Nanobody substitutions against TsaB

The target is TsaB from Desulfovibrio, the dimerization subunit of the tRNA threonylcarbamoyltransferase complex.

Target sequence: MATHAVPGTGLELILNAAEGVLQIVVTEDEAILCAQEWYRSERATEILAPALAELATSLGIRWNDLRRIACVRGPGSFTGIRLTLATAAALRRCGRAQLAGLDYMQALATTAVMRRGMLYGGHVWVLTHARRNLVHCQPFISYGPEIPAQPLQGVTLCTPAEAVAAITADTADATLVCGT

Starting nanobody, numbered sequentially along the chain: EVQLQASGGGLVQAGGSLRLSCAASGRTSSDYVTAWFRQAPGKEREFVTAISYSGSDTSYTDSVKGRFTISRDNAKNTVYLEMNSLKPEDTAVYYCATAIFMFEDEELDEDFVNYWGQGTQVTVSS

In silico complex, binder last:
């Protein structure tokens, strides 16, 4: 099927390696064309480039036709984040795509609102693993599932006990807690 | 679209000081890093300094360490570059730029820059 060469075609690539999983998502005009994940991958640097080459072939697309490349910028694995950002920068050099950053915690909060059906909004606390005895913790406010959750403050690095204390102190009428 | 307005350049004697400003306007970008690059006549553009949105992470090229200080005022969407002990080799057009991420203690690669401002000329005379 030939695609129209229309300005503003919504072909986008999304890369995430913030936590132990390498994810590649290709979308066009809000539709997911492909989503691939590698759990507990040993060598993400050996997987990413060949996977992108195979996807281009199987989808019949060229990476220089991307409108946008979105990268999850963390918090999370330094090595994974560096890999996906460097890959995105290289792909942009081949074409005219815009680079966009995605905040990992915000994506998790927004997904939790959508999945849990938090229709009237409230607060969402996101916890992700950082290292032994520490988590990344961030509260968000949601106005419902149709818009992204917005951060109430920056990401903090704290103990699980400190995170529970902060969540318990929150007096919002509706509160959701999610994590990885 | 983000628009970056660099200002504060000028002519100054060696040993003098200048303060550059980079004000962001338009729709706010999700870019968390603001950086300064400079280009001297006949030379390639080079990284000078960068600062994260929180202000907690900064990076400086070696030739300006101890003389230049980057800071930001997020209420005004403005990043400042205080340049002290200026030398003739600091003469250049200074560009501010934004990028989606910076690595701690590394110079920012131009490949991560999304938006460039117009330059402001800094001239340091002997």
């Amino acid at each position: 099927m030939a695609t129209h060469a229309v300005p503003g075609t919504g072909l986008e690539l999304i890369l995430n390696a913030a936590e132990g999983v390498l994810q590649i998502v290709v979308t066009e005009d809000e539709a997911i064309l492909c989503a691939q994940e590698w759990y507990r991958s040993e060598r993400a640097t050996e997987i990413l480039a060949p996977a992108l080459a195979e996807l281009a072939t199987s989808l019949g697309i060229r990476w220089n036709d991307l409108r946008r490349i979105a990268c999850v910028r963390g918090p999370g694995s330094f090595t994974g984040i560096r890999l996906t950002l460097a890959t995105a920068a290289a792909l942009r050099r081949c074409g005219r795509a815009q680079l966009a950053g995605l905040d990992y915690m915000q994506a998790l909060a927004t997904t939790a609102v959508m999945r849990r059906g938090m229709l009237y909004g409230g607060h969402v606390w996101v916890l992700t693993h950082a290292r032994r005895n520490l988590v990344h913790c961030q509260p968000f406010i949601s106005y419902g599932p149709e818009i992204p959750a917005q951060p109430l403050q920056g990401v903090t690095l704290c103990t699980p006990a400190e995170a529970v204390a902060a969540i318990t102190a929150d007096t919002a009428d509706a509160t959701l807690v999610c994590g990885t | 679209e983000v628009q970056l307005q660099a200002s504060g350049g000028g002519l100054v004697q060696a040993g003098g000081s200048l303060r550059l400003s980079c004000a962001a306007s338009g729709r706010t970008s999700s870019d968390y890093v603001t950086a300064w690059f400079r280009q001297a006549p006949g030379k390639e553009r080079e990284f000078v300094t960068a600062i994260s949105y929180s202000g907690s992470d900064t990076s400086y090229t070696d030739s300006v360490k101890g003389r230049f200080t980057i800071s930001r005022d997020n209420a005004k969407n403005t990043v400042y570059l205080e340049m002290n002990s200026l030398k003739p080799e600091d003469t250049a057009v200074y560009y501010c730029a934004t990028a989606i991420f910076m690595f701690e203690d590394e110079e920012l690669d131009e490949d991560f820059v999304n938006y460039w401002g117009q330059g402001t000329q800094v001239t340091v005379s002997s």

Nothing here is measured in a lab: structures and outcomes alike are computed predictions.

1. Would I100H/F101Y likely compromise the binder's hold on the target? In the binder's CDR3 loop, I100 rests against target L85, L99 and A100 and hydrogen-bonds to target R73 through its backbone, while F101 lies against R73 and L85. Yes, the predicted hold is far weaker, and the starting design remains the running best. The variant has no reliable pose from which to read new contacts. Both substitutions bring polar groups toward a largely nonpolar patch, which may be costly, but their effects cannot be separated.

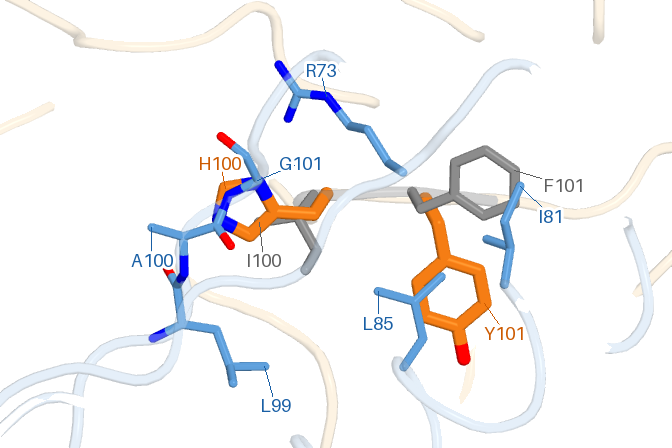
I100H/F101Y overlaid on the earlier pose near target R73, L85, L99 and A100, with old side chains in gray, new ones in orange and target residues in blue. The close-ups each come from a single predicted structure, whose polar contacts are dashed; the discussion ignores those that don't recur across predictions.

2. What is the predicted binding outcome of S30N, in CDR1, where the serine only grazes target R73 and G101? An improvement, and this design becomes the running best. N30 hydrogen-bonds to R73 through its own backbone and also bonds to the backbone of target G101. Asparagine reaches farther than serine and carries an amide well suited to pairing with the exposed edge of a strand, which probably turns a glancing contact into an anchor.

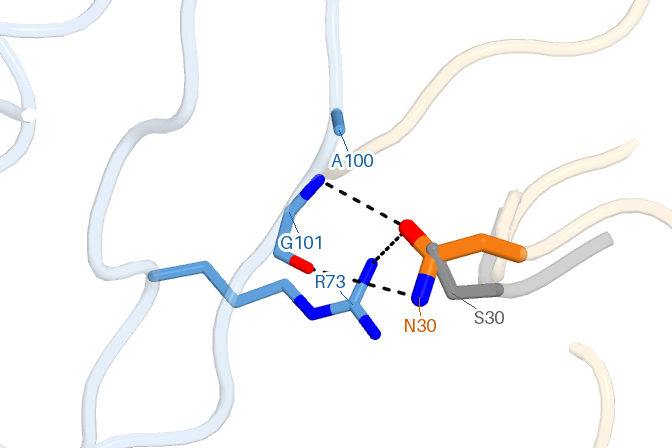
S30N with target R73, A100 and G101.

3. Does V113Q weaken predicted binding, given that this CDR3 valine contributes only a backbone hydrogen bond to target R92? Yes, severely, and the substitution is dropped. No trustworthy pose emerges. The old contact does not explain the loss, since glutamine has the same backbone atoms. One possibility is that the compact, branched valine helps hold the loop in the shape that presents this bond.

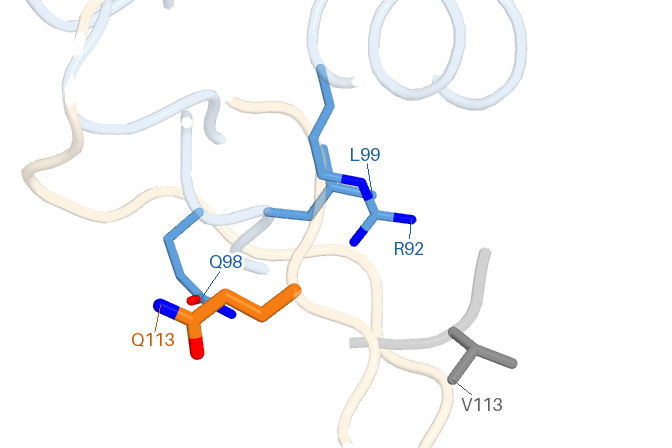
V113Q overlaid on the earlier pose, with target R92, Q98 and L99.

4. Can we order I100Y/F103L without worrying about losing binding? Binder I100 bonds to target R73 through its backbone and nestles among target L85, L99, A100 and G101, while F103, also in CDR3, covers target I81, R82 and L85. No, binding is expected to drop sharply, so the running best stands. The variant cannot be placed on the target with confidence. Tyrosine may be too bulky for the isoleucine's niche, and leucine offers the helix less surface than a ring does. Either could be responsible.

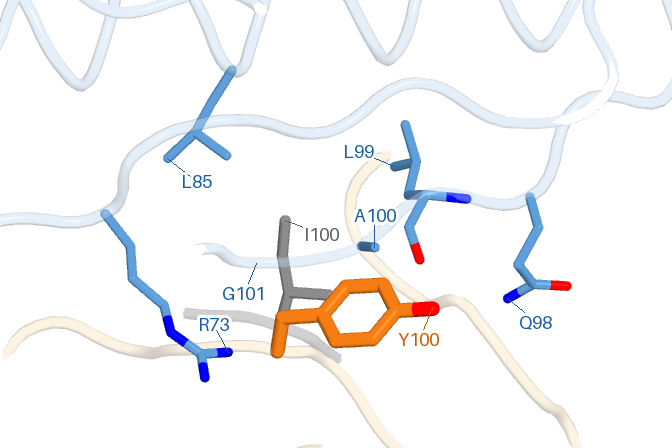
I100Y overlaid on the earlier pose, with target R73, L85, L99, A100 and G101.

5. What does Y32K do to the interaction, when this CDR1 tyrosine both leans on and hydrogen-bonds to target R73 and D103? Nothing notable; the interaction is predicted to hold, and the running best keeps Y32. The lysine still lies along R73, although that brings two positive charges close together, and both hydrogen bonds are gone. Apparently the tyrosine's ring and bonds give little net benefit here.

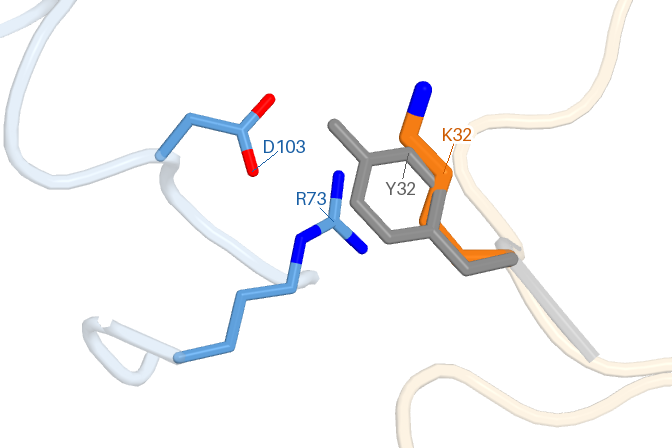
Y32K with target R73 and D103.

6. Would Y32N, replacing that same tyrosine against target R73 and D103, likely compromise the hold? Unlikely; the hold is predicted to tighten, and we have a new running best, carrying S30N/Y32N. N32 simply rests against R73. Elsewhere, binder N30 settles against target G101, while binder N114 loses its side-on contact with target L99. A small, neutral residue may let CDR1 seat more closely without the repulsion that lysine brings. Notice that the prediction improves even as position 32 gives up hydrogen bonds.

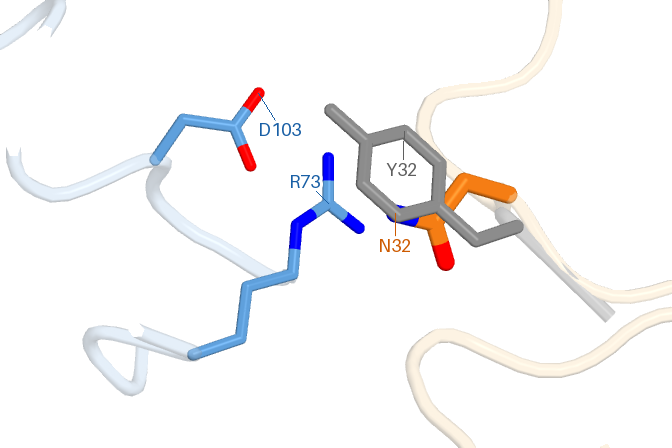
Y32N with target R73 and D103.

7. What binding outcome should we expect from N30Y/F103W? Binder N30 bonds to target R73 and the G101 backbone and sits against G101, while binder F103 spreads over target F78, I81, R82 and L85. No meaningful shift is predicted, and neither substitution is kept. Y30 retains the R73 bond, pairs backbone to backbone with G101, bonds to target R68 and touches R68, A100 and L102. W103 covers the same residues as the phenylalanine. Binder S29 gains a backbone bond to R73, but binder I100 parts from L85. Gains and losses may cancel, or the added contacts may simply be worth little.

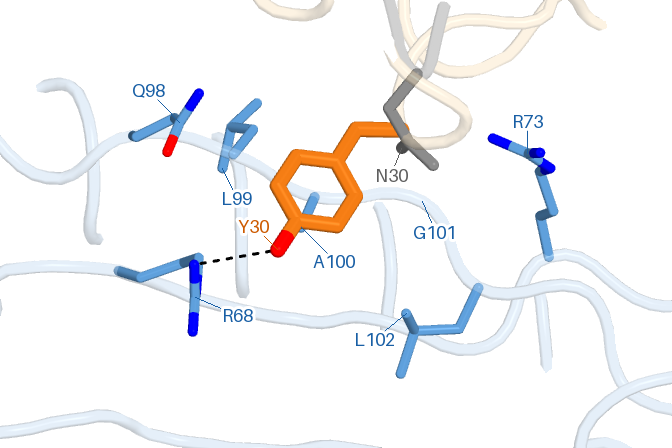
N30Y with target R68, R73, A100, G101 and L102.

8. Does N30S/I100A weaken binding in the prediction? Binder N30 holds target R73 and G101, and binder I100 fills the space by target L85, L99 and A100 while its backbone bonds to R73. Yes, by a large margin, and the running best is unchanged. S30 merely brushes target A100. The new alanine keeps the R73 bond and still touches target A100, but no longer reaches L85 or L99. Binder N32 also leaves R73, though binder F101 picks up target G101. Losing a polar anchor and nonpolar bulk together is the likely cause, with the share of each unknown.

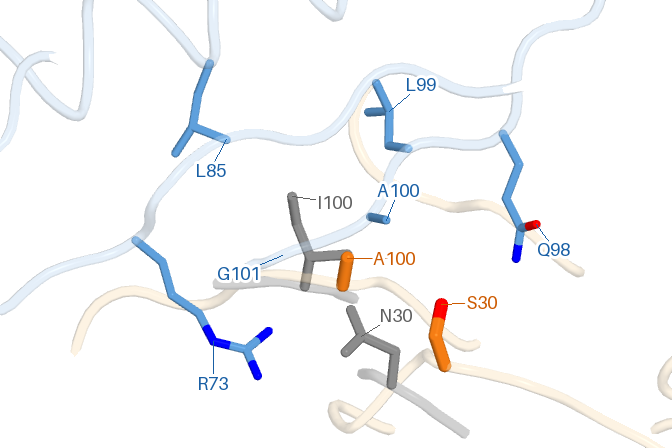
N30S/I100A with target R73, L85, L99, A100 and G101.

9. Can we order D31Q without fear for binding, since this CDR1 aspartate has no lasting contact with the target? No, binding likely drops, and D31 stays. Q31 only skims target R73 and D103, but its neighbours change: binder N30 loses both its bond and its close contact with target G101, and binder N32 hydrogen-bonds to R73 instead of lying against it. New contacts from binder D111 to target A89 and binder N114 to target L99 do not appear to compensate. The aspartate may help position CDR1, so even a residue that touches nothing can matter.

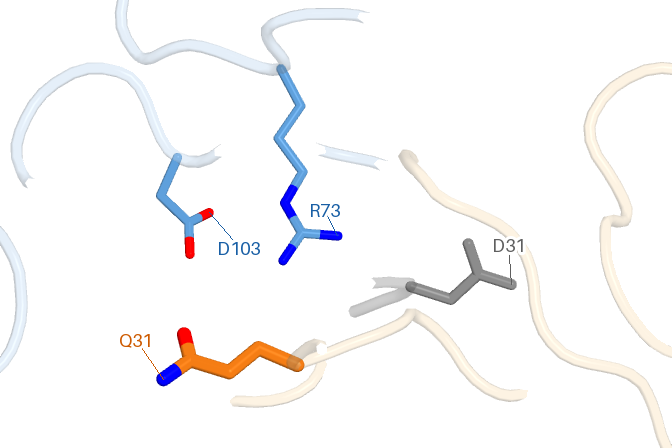
D31Q with target R73 and D103, the old binder overlaid on the new pose.

10. What does F103Y/V113R do to the interaction? Binder F103 lies across target F78, I81, R82 and L85, and the backbone of binder V113 bonds to target R92. It loosens the predicted interaction greatly, and both substitutions are set aside. With no dependable pose, we can only speculate. Arginine would add positive charge near R92, and it removes a valine whose replacement was already very costly in design 3. That could be enough, so we learn little about the tyrosine's hydroxyl.

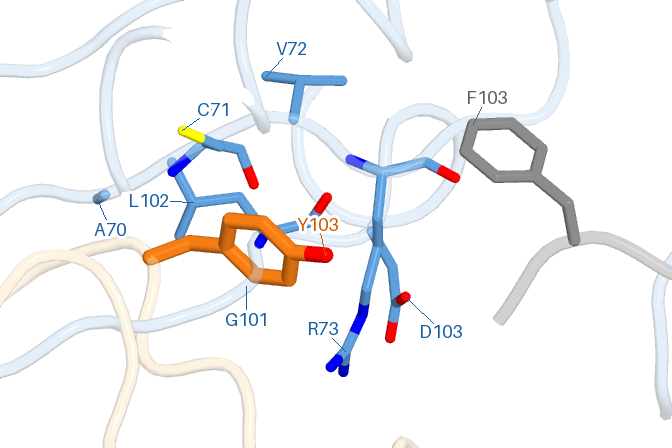
F103Y overlaid on the earlier pose, with target V72, R73, G101, L102 and D103.

11. Would N30L/F103W likely compromise the hold, where binder N30 bonds to target R73 and G101 and binder F103 covers target F78, I81, R82 and L85? Yes, the predicted hold weakens, and the pair is not carried forward. L30 keeps the backbone bond to R73 and meets target Q98 and A100, but has no bond to G101. W103 touches F78, I81 and R82, both it and binder I100 lose L85, and binder D111 gains target A89. Design 7 differs only in having tyrosine at position 30, and it held level. That points to the leucine, plausibly because the G101 bond is missing.

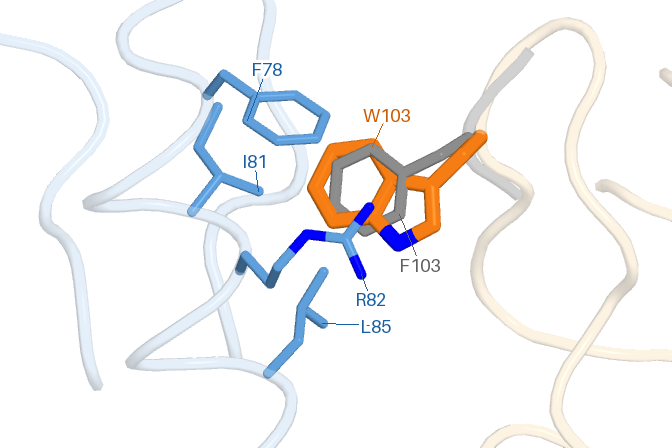
F103W with target F78, I81, R82 and L85.

12. What is the predicted outcome of F101V/F103W? Binder F101 presses against target R73, I81 and L85, and binder F103 against target F78, I81, R82 and L85. An improvement, and both substitutions join the running best. V101 keeps R73 and L85, while W103 concentrates on R82 and L85. Binder N30 gains target A100, and binder I100 loses L85. The two positions touch fewer residues than before, so the contacts alone do not explain the gain. A smaller side chain at 101 may make room for the larger ring at 103, but neither substitution is tested by itself.

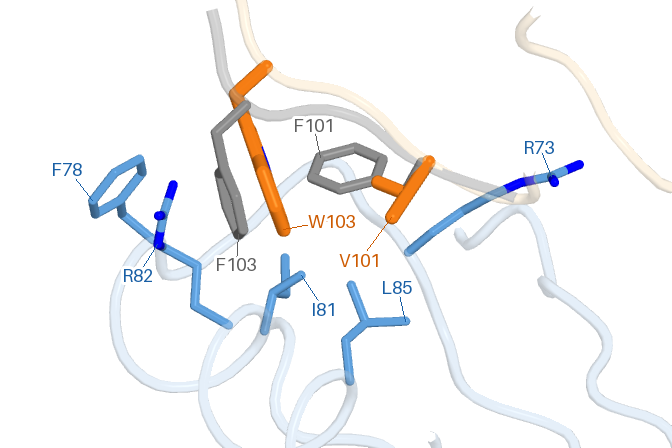
F101V/F103W with target R73, F78, I81, R82 and L85.

13. Does N30S on its own weaken predicted binding, now that the asparagine bonds to target R73 and the G101 backbone and lies against target A100 and G101? Yes, it does, and N30 is retained. The serine makes no stable contact. Binder N32 leaves R73, binder N114 loses its bond to target R92, and binder D31 ends up near the like charge of target D103. This mirrors design 2 and supports the idea that N30 anchors its loop. The larger drop in design 8 hints that I100A did harm too, although the backgrounds differ.

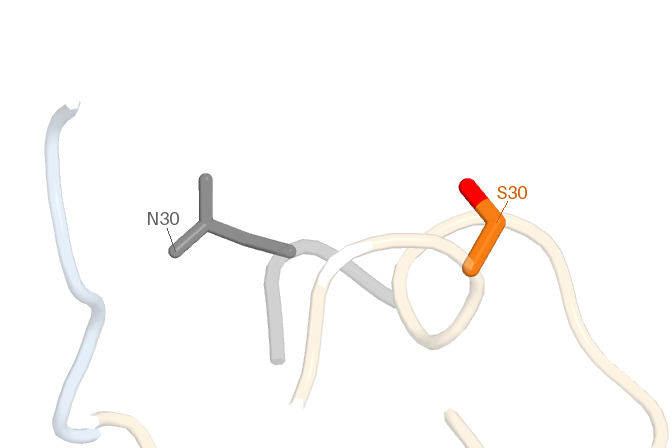
N30S, with the old binder overlaid on the new pose and no target residue near enough to draw.

14. Can we order D111Q/F112Y without worrying about losing binding? In CDR3, D111 lies against target R93, forms a salt bridge with it and bonds to target R92 through its backbone, while F112 sits on target L85 and A89. Yes, binding should improve according to the prediction, and this design becomes the running best. Q111 gives up R93, keeps the R92 bond and rests on A89. Y112 keeps the phenylalanine's contacts, and binder N30 eases away from target G101 while still bonding to it. The salt bridge is evidently dispensable in this pairing, perhaps because exposed charges gain little over contact with water. A closer fit at A89 may help, but neither substitution can take the credit alone.

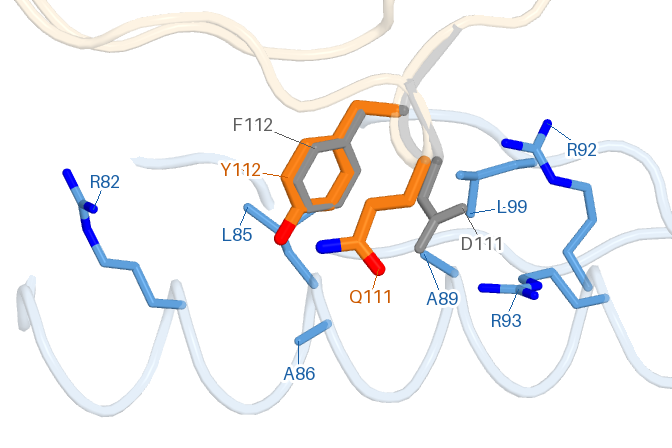
D111Q/F112Y with target L85, A89, R92 and R93.

15. What does N30D/V113P do to the interaction, where binder N30 bonds to target R73 and G101, and binder V113 to target R92 through its backbone? It is predicted to loosen it drastically, and the running best stands. No credible pose is found. Aspartate lacks the side-chain hydrogen-bond donor of asparagine, while proline lacks a backbone NH and restricts the loop's shape. Either could disturb an anchor, though every replacement of V113 tried has fared very badly, whatever accompanied it.

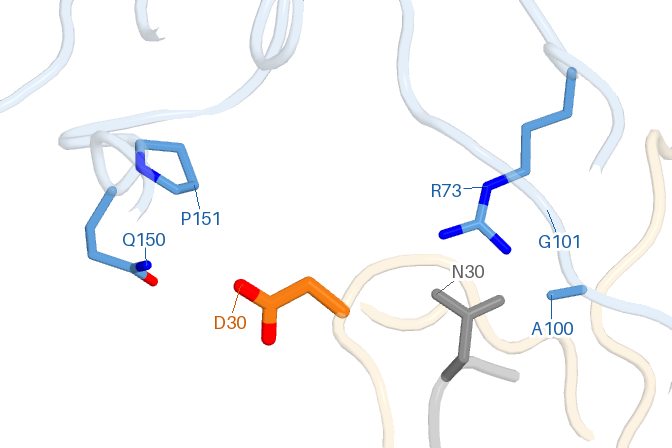
N30D overlaid on the earlier pose, with target R73, A100 and G101.

The best design overall is design 14, which carries S30N/Y32N/F101V/F103W/D111Q/F112Y. Its predicted binding is far better than that of the starting nanobody, and its interface is modelled with confidence.

Final sequence: EVQLQASGGGLVQAGGSLRLSCAASGRTSNDNVTAWFRQAPGKEREFVTAISYSGSDTSYTDSVKGRFTISRDNAKNTVYLEMNSLKPEDTAVYYCATAIVMWEDEELDEQYVNYWGQGTQVTVSS

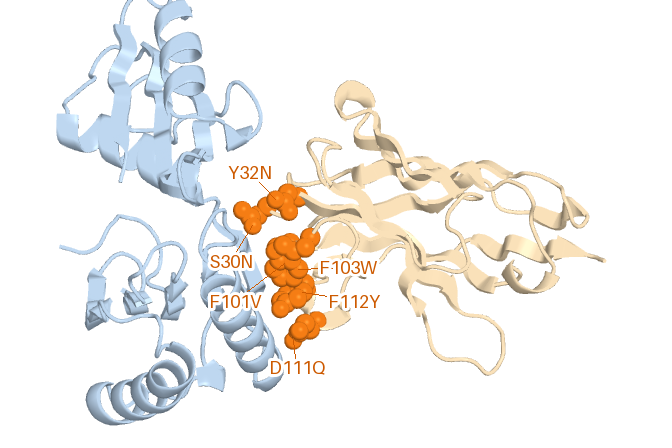
The whole final complex, with the target in pale blue, the binder in pale orange and the side chains that differ from the start as orange spheres.

What, then, does this target want from a binder? The predictions favor nonpolar cover over target L85, A89, L99 and A100, bordered by hydrogen bonds to target R73, R92 and the backbones of L99 and G101. In CDR1, they favor asparagine at 30 to bond to G101, the original aspartate at 31, and a small, neutral asparagine at 32 beside R73. In CDR3, they favor keeping I100 against the target strand, pairing a compact V101 with a broad W103 over L85, and pairing a neutral Q111 with an aromatic Y112 over A89. V113 bonds to R92 through its backbone and appears to need its valine. Binder E106, with its salt bridge to target R82, and binder N114, bonding to R92 and the L99 backbone, complete the modelled interface, though neither is varied.

The predictions disfavor replacing V113, putting serine or leucine at 30, and putting glutamine at 31. Histidine, tyrosine and alanine at 100 also look risky, although each appears only alongside another substitution. Adding contacts is no guarantee of a better prediction: the favored designs keep the binder's bonds to target R73, G101 and R92, even where they shed other interactions.